# Side-chain changes in a nanobody against a bacterial mRNA interferase

The site on this bacterial mRNA interferase posed a mixed chemical problem. Leucines and prolines lay among loop backbone groups and the charged side chains of a helix, so a nanobody had to cover nonpolar surface without leaving polar groups buried and unpaired. Every structure and binding outcome here was computed, not measured.

Target sequence: MRRGDVVLANLDPTIGVEIKKTRPVIVLSNDSINQLSQLVVVVPLTKNVAHLSPSHALIPKGIARLSFASKVVTEQIKAVDKRRLVKRLGSLPPGLLAEVERALKNTLAFP

Starting nanobody: QLQLVESGGGLVQPGGSLRLSCEASGSTFSNLYLAWYRQAPGKQRELVAWISNRGTTVYADSVKGRFTISRDNAKNTVYLQMNSLRPEDTAIYYCAAVDTKGPIGEDHWGKGTPVTVSS

Modelled complex:
Amino acid sequence: MRRGDVVLANLDPTIGVEIKKTRPVIVLSNDSINQLSQLVVVVPLTKNVAHLSPSHALIPKGIARLSFASKVVTEQIKAVDKRRLVKRLGSLPPGLLAEVERALKNTLAFP
Amino acid sequence: QLQLVESGGGLVQPGGSLRLSCEASGSTFSNLYLAWYRQAPGKQRELVAWISNRGTTVYADSVKGRFTISRDNAKNTVYLQMNSLRPEDTAIYYCAAVDTKGPIGEDHWGKGTPVTVSS
């Protein structure tokens, strides 16, 4: 499991408007964390691609075997236990990972 | 309503070039994420090239180095420059878009433009 991997993850249980169910996530933790920790840092995807904000990135249909164009919701970045990770679907090409990073910088107010 | 109209397809010999165009109307073009997909007979539709509203591009491995996606926001048009064409590039090519500011909905698709690469 490496940074930029798209992995199916079980996000339940959740509270409120937190993205839930089993769905694709992007691994964003660095590879030292990914190798050494029981936790990884992920951002979830949703098939609802309407009304993209600067905190979002779009992944086109077909990348990492995704069946739908997907919105990356970086404001819902979270640490998860590796036991939540079900199956690796593929990885983002560098250009799309850069789009996710841009969106995350917006979410976190980084320059 | 967002509408996408492809043009530029046709018959070309192997090694040749074509430039596909897709003109968009009914939406603010600079808000669109744009892509070219293709579908050969008997095969699933596959992503060929994608360009974000910021200009970031992604290509399928099978076309990398031969195809270039670009956009001209002043003309509301996305292009696919296809060089060094091979018979396996024969397909119907579809323009697709996601409008970041539009109403809730799925991807928008054009009707497609056929490309045949044959002697």

Residues were numbered sequentially along each chain, not by an antibody scheme. Each step changed one binder residue in the baseline, the best design up to that point.

## Step 1: histidine in place of Tyr33

Tyr33, in CDR1, rested against target Leu52 and Leu58. Histidine was predicted to weaken binding and was dropped. The variant could not be placed reliably on the target, but a smaller, more polar ring probably suited the leucines less well.

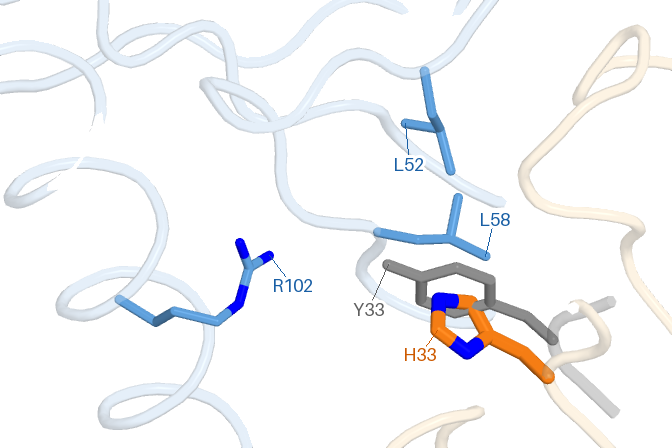
Histidine (orange) in place of Tyr33 (gray), with target Leu52, Leu58 and Arg102 (blue). Each close-up shows one of several predicted models, with close polar atoms joined by dashes; the text counts only contacts that most of the models share.

## Step 2: serine in place of Gly102

Gly102, in CDR3, only grazed target His51. Serine was predicted to strengthen binding and entered the baseline. Its backbone formed a hydrogen bond with that of His51, previously a partner of binder Thr100. The side chain may have acted indirectly, through the shape of the loop.

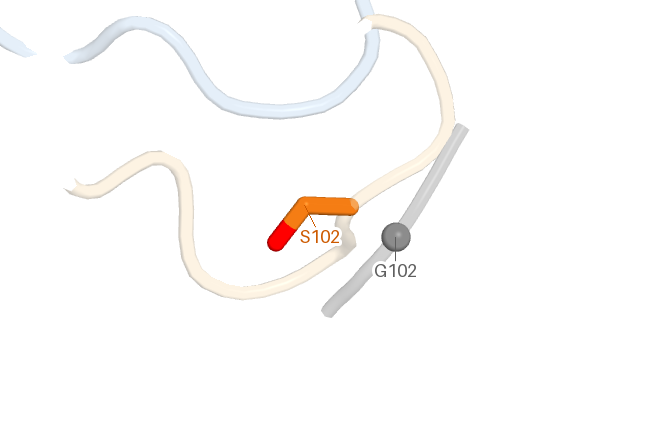
Serine in place of Gly102, with no target residue near enough to draw.

## Step 3: tyrosine in place of Ser102

Ser102 held the backbone hydrogen bond to target His51. The tyrosine variant was predicted to bind worse, so serine stayed. Tyrosine lost that bond and merely brushed target Val49 and Ala50, suggesting a displaced loop. Gains elsewhere, including a salt bridge from binder Arg54 to target Glu99, did not compensate.

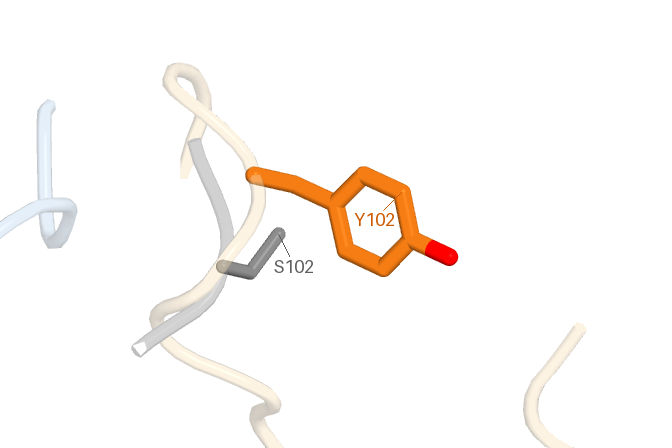
Tyrosine in place of Ser102, with the old binder overlaid on the new pose and no target residue near enough to draw.

## Step 4: lysine in place of Ser52

Ser52, in CDR2, lay just within reach of target Glu99. Lysine was predicted to be severely damaging and was set aside. No dependable pose emerged. Although its charge complemented glutamate, the long side chain may not have had room.

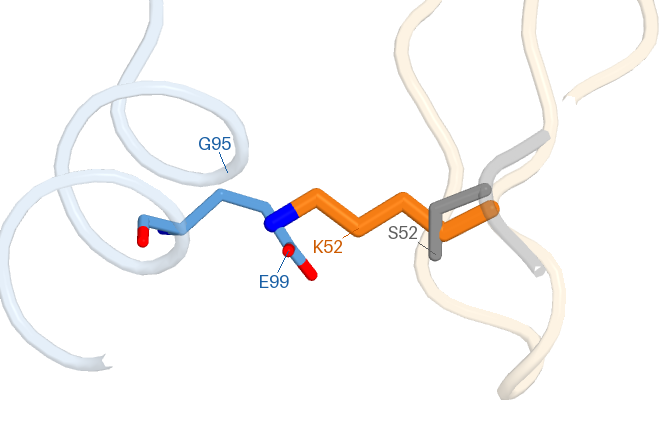
Lysine in place of Ser52, overlaid on the earlier pose beside target Gly95 and Glu99.

## Step 5: histidine in place of Thr56

Thr56, in CDR2, sat against Gly95 and Glu99 of the target helix and hydrogen-bonded to the glutamate. The change was predicted to weaken binding greatly, and threonine remained. The modelled complex was uncertain. Glycine lets a partner come close to a helix, and a ring may have prevented that approach.

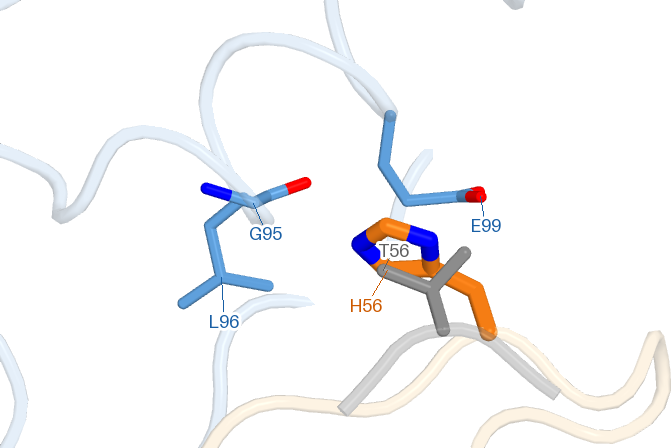
Histidine in place of Thr56, with target Gly95, Leu96 and Glu99.

## Step 6: glycine in place of Thr100

Thr100, in CDR3, pressed against target Leu52 and shared a backbone hydrogen bond with it. With glycine, the design was predicted to bind far better and became the baseline. The hydrogen bond survived, and binder Tyr33 regained the Leu52 contact it had made in the starting design. Removing the branched side chain may have eased crowding or backbone strain.

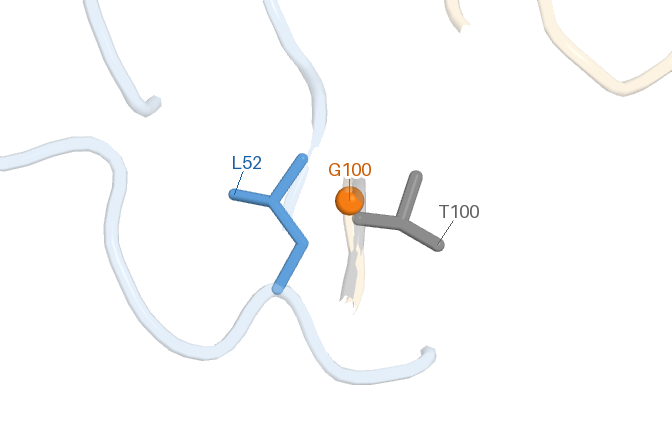
Glycine in place of Thr100, with target Leu52.

## Step 7: valine in place of Trp50

Trp50, in CDR2, covered target Pro60 and Leu96. Valine was predicted to weaken binding sharply and was discarded. Its contacts could not be assigned with confidence, but it was probably too short to span this nonpolar patch.

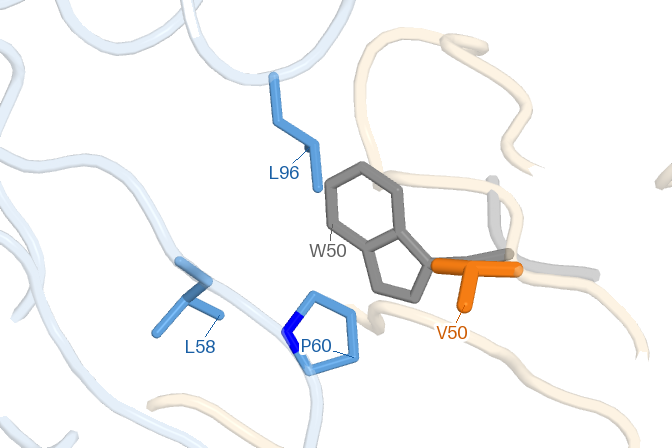
Valine in place of Trp50, with target Leu58, Pro60 and Leu96.

## Step 8: glutamate in place of Asp107

Asp107, in CDR3, made glancing contact with target Ala69. Glutamate was predicted to be tolerated without clear benefit, so the baseline stood. The longer side chain settled against Ala69, a small contact that apparently mattered little.

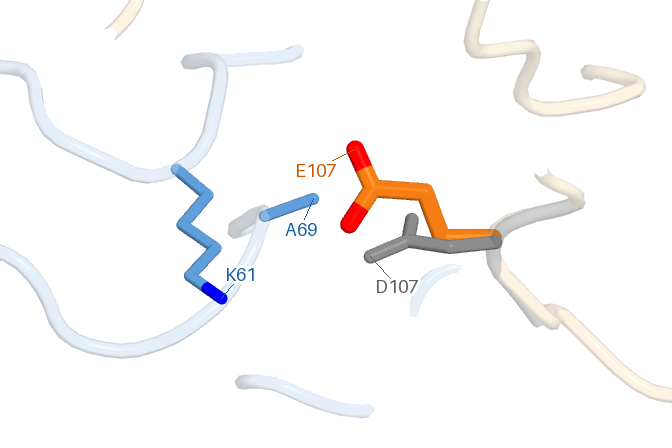
Glutamate in place of Asp107, with target Lys61 and Ala69.

## Step 9: tyrosine in place of Thr56

Thr56 still lay against target Gly95 and Glu99, hydrogen-bonded to the latter. This variant was predicted to bind far worse and was not kept. Tyrosine touched Glu99 but lost both the hydrogen bond and the Gly95 contact. As with histidine, a ring seemed too bulky so near the helix.

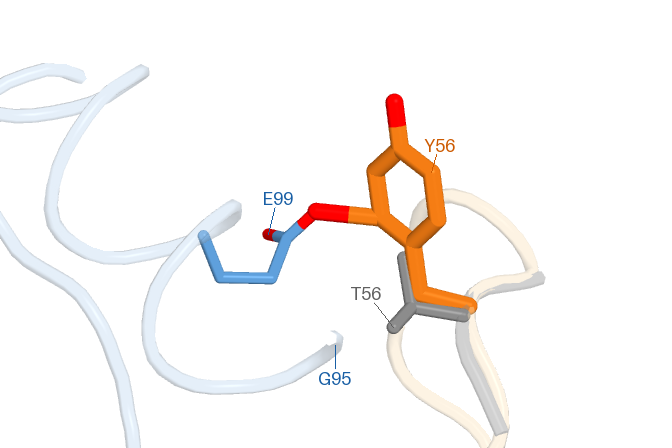
Tyrosine in place of Thr56, with target Gly95 and Glu99.

## Step 10: histidine in place of Pro103

Pro103, in CDR3, skimmed target Ala50 and His51. Histidine left predicted binding about the same, and proline stayed. The new ring leaned on target His51, perhaps burying too little surface to help.

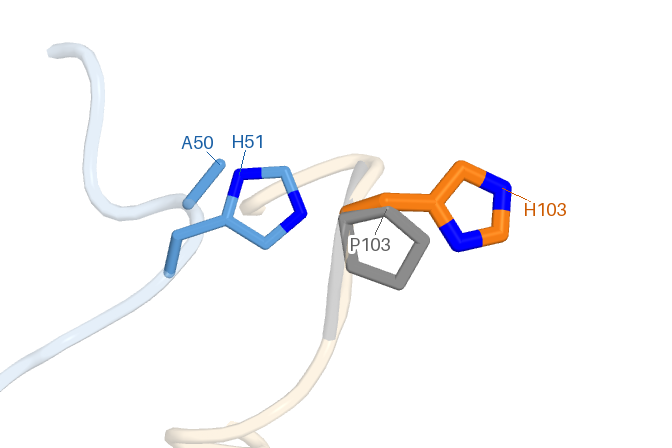
Histidine in place of Pro103, with target Ala50 and His51.

## Step 11: asparagine in place of Pro103

The same proline, lightly touching target Ala50 and His51, was changed to asparagine. This was predicted to be neutral and was not adopted. Asparagine also rested on His51. Similar results from such different residues suggested a permissive position.

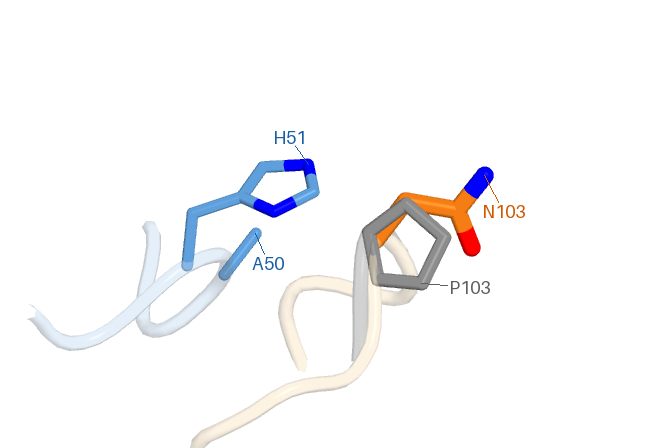
Asparagine in place of Pro103, with target Ala50 and His51.

## Step 12: phenylalanine in place of Trp50

The indole of Trp50 lay across target Pro60 and Leu96. Phenylalanine was predicted to be advantageous and was carried forward. It kept those contacts and also reached target Leu58. Binder Ser52 gained a hydrogen bond to target Glu99, while binder Leu47 lost contact with Pro60. A single ring probably seated more neatly than indole while retaining the reach that valine lacked.

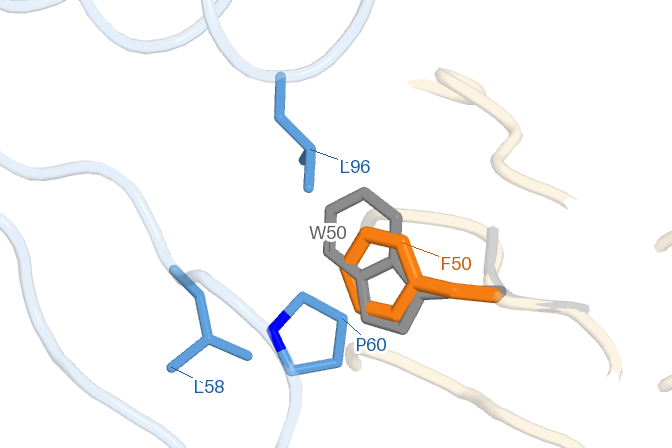
Phenylalanine in place of Trp50, with target Leu58, Pro60 and Leu96.

## Step 13: tyrosine in place of Ser52

Ser52 now hydrogen-bonded to target Glu99. Tyrosine was predicted to be highly damaging, leaving the baseline unchanged. It bonded to the backbone of target Leu58 and contacted Leu96 and Glu99, but the hydrogen bond to Glu99 disappeared and binder Phe50 came off Leu96. Like lysine, it was probably too large, gaining contacts at a neighbour's expense.

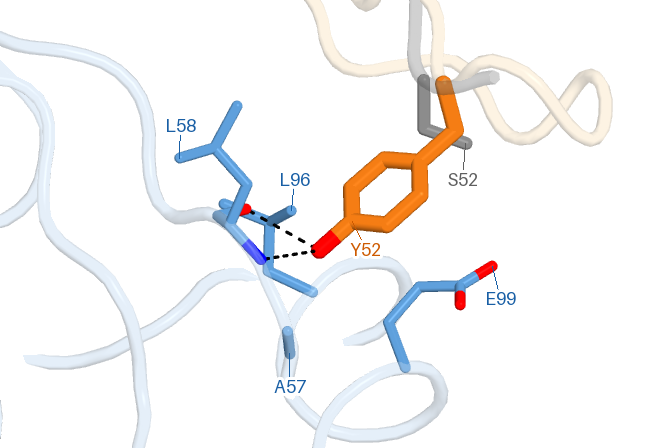
Tyrosine in place of Ser52, with target Ala57, Leu58, Leu96 and Glu99.

## Step 14: asparagine in place of Ser52

Asparagine replaced the serine whose hydroxyl bonded to target Glu99. The variant was predicted to bind about as well, and serine was retained. The hydrogen bond persisted, and binder Leu47 again met target Pro60. A compact hydrogen-bond donor appeared sufficient here.

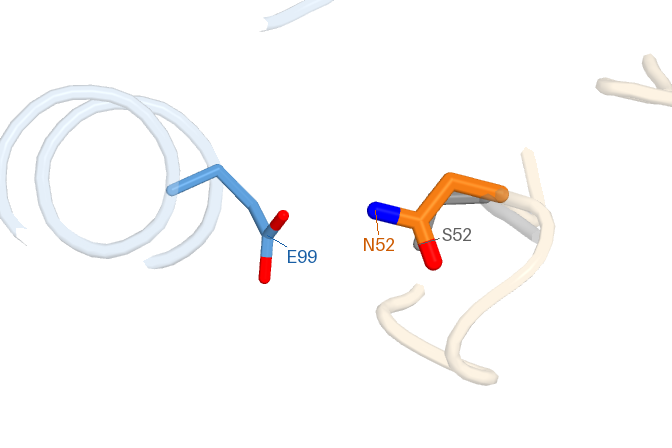
Asparagine in place of Ser52, with target Glu99.

## Step 15: alanine in place of Val58

Val58, in CDR2, nestled against target Pro93 and Leu96. Shortening it was predicted to weaken binding, so valine stayed. Alanine reached only Leu96, and the lost cover over Pro93 was the likely cost.

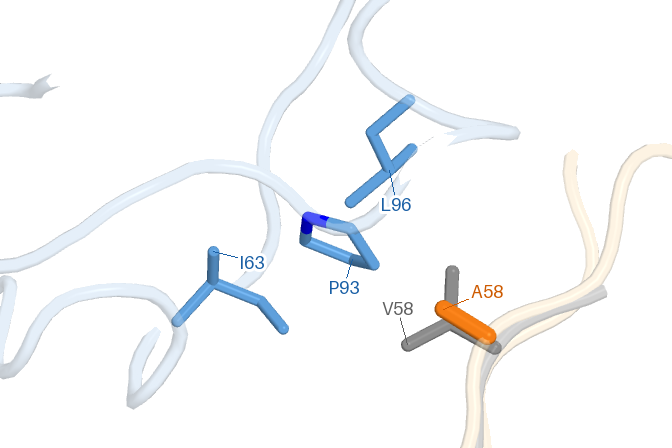
Alanine in place of Val58, with target Ile63, Pro93 and Leu96.

## Step 16: isoleucine in place of Tyr33

Tyr33 bridged target Leu52 and Leu58. With isoleucine, the design was predicted to bind worse and was dropped. Isoleucine touched only Leu58, and binder Phe50 lost its contact there, although binder Leu47 recovered target Pro60. Together with the histidine result, this suggested a need for both reach and nonpolar surface.

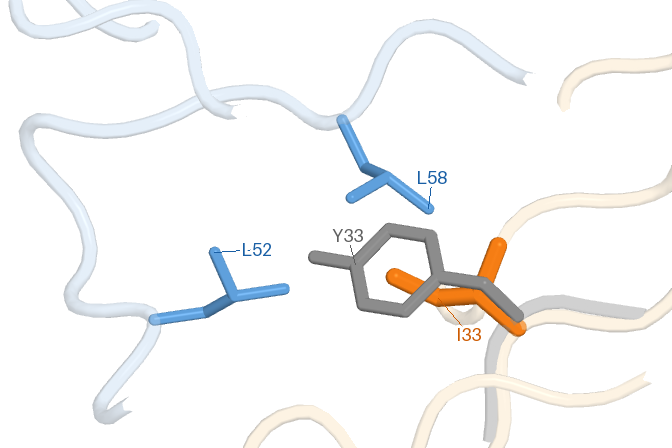
Isoleucine in place of Tyr33, with target Leu52 and Leu58.

## Step 17: tyrosine in place of Val98

Val98, in CDR3, fitted against target Val49 and Leu58. Tyrosine was predicted to weaken binding substantially and was not kept. It held Leu58 but traded Val49 for target Ala69, and the backbone bond to target His51 moved from binder Ser102 to Gly100. The large ring probably pushed the loop out of position.

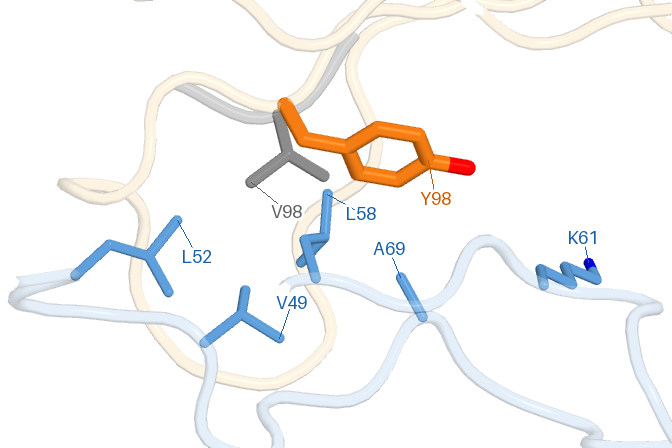
Tyrosine in place of Val98, with target Val49, Leu52, Leu58, Lys61 and Ala69.

## Step 18: glycine in place of Ser102

Ser102 was paired, backbone to backbone, with target His51. Returning to glycine was predicted to make little difference, so serine remained. Glycine kept the bond, and binder Gly105 gained a backbone hydrogen bond to target Val49. Serine's earlier advantage seemed to depend on context, since binder positions 50 and 100 had changed in between.

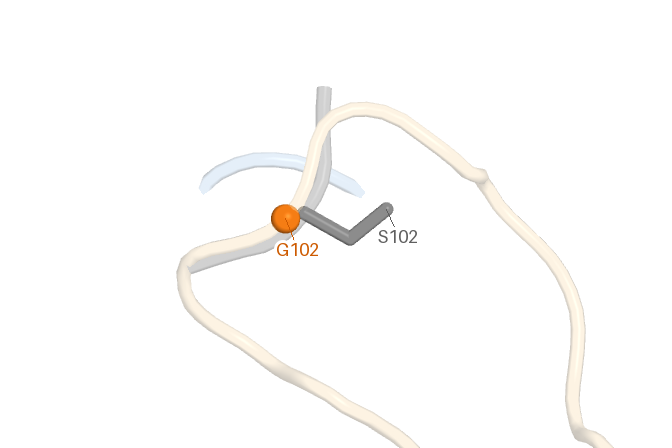
Glycine in place of Ser102, with no target residue near enough to draw.

## The resulting design

The best design carried phenylalanine in place of Trp50, glycine in place of Thr100 and serine in place of Gly102. It was predicted to bind far better than the start, with a confidently modelled interface.

Final nanobody: QLQLVESGGGLVQPGGSLRLSCEASGSTFSNLYLAWYRQAPGKQRELVAFISNRGTTVYADSVKGRFTISRDNAKNTVYLQMNSLRPEDTAIYYCAAVDGKSPIGEDHWGKGTPVTVSS

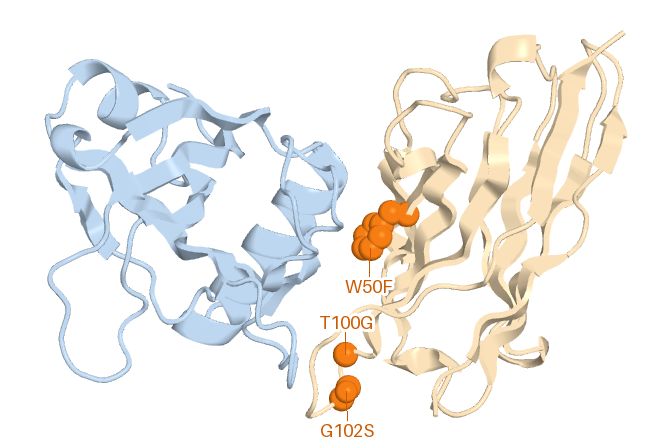
The whole final complex, with the target pale blue, the binder pale orange and side chains that differ from the start as orange spheres.

## What this target wanted from a binder

The predictions favored well-fitted nonpolar cover over target Leu52, Leu58, Pro60 and Leu96, supplied by tyrosine at binder position 33, phenylalanine at 50 and valines at 58 and 98. Beside target Glu99, they favored compact hydrogen-bond donors: serine or asparagine at binder position 52 and threonine at 56. Along target His51 and Leu52, they favored backbone pairing, with glycine at binder position 100 and serine or, in the final context, glycine at 102.

Binder positions 103 and 107 tolerated the changes tried. Binder Tyr37, Leu47 and Arg54 also contacted the target but were never varied, so their importance remained untested.

The changes to avoid, by these predictions, were long or bulky side chains at binder positions 52, 56, 98 and 102, even when they added contacts, and side chains at 33, 50 and 58 too small to span the target's nonpolar surface.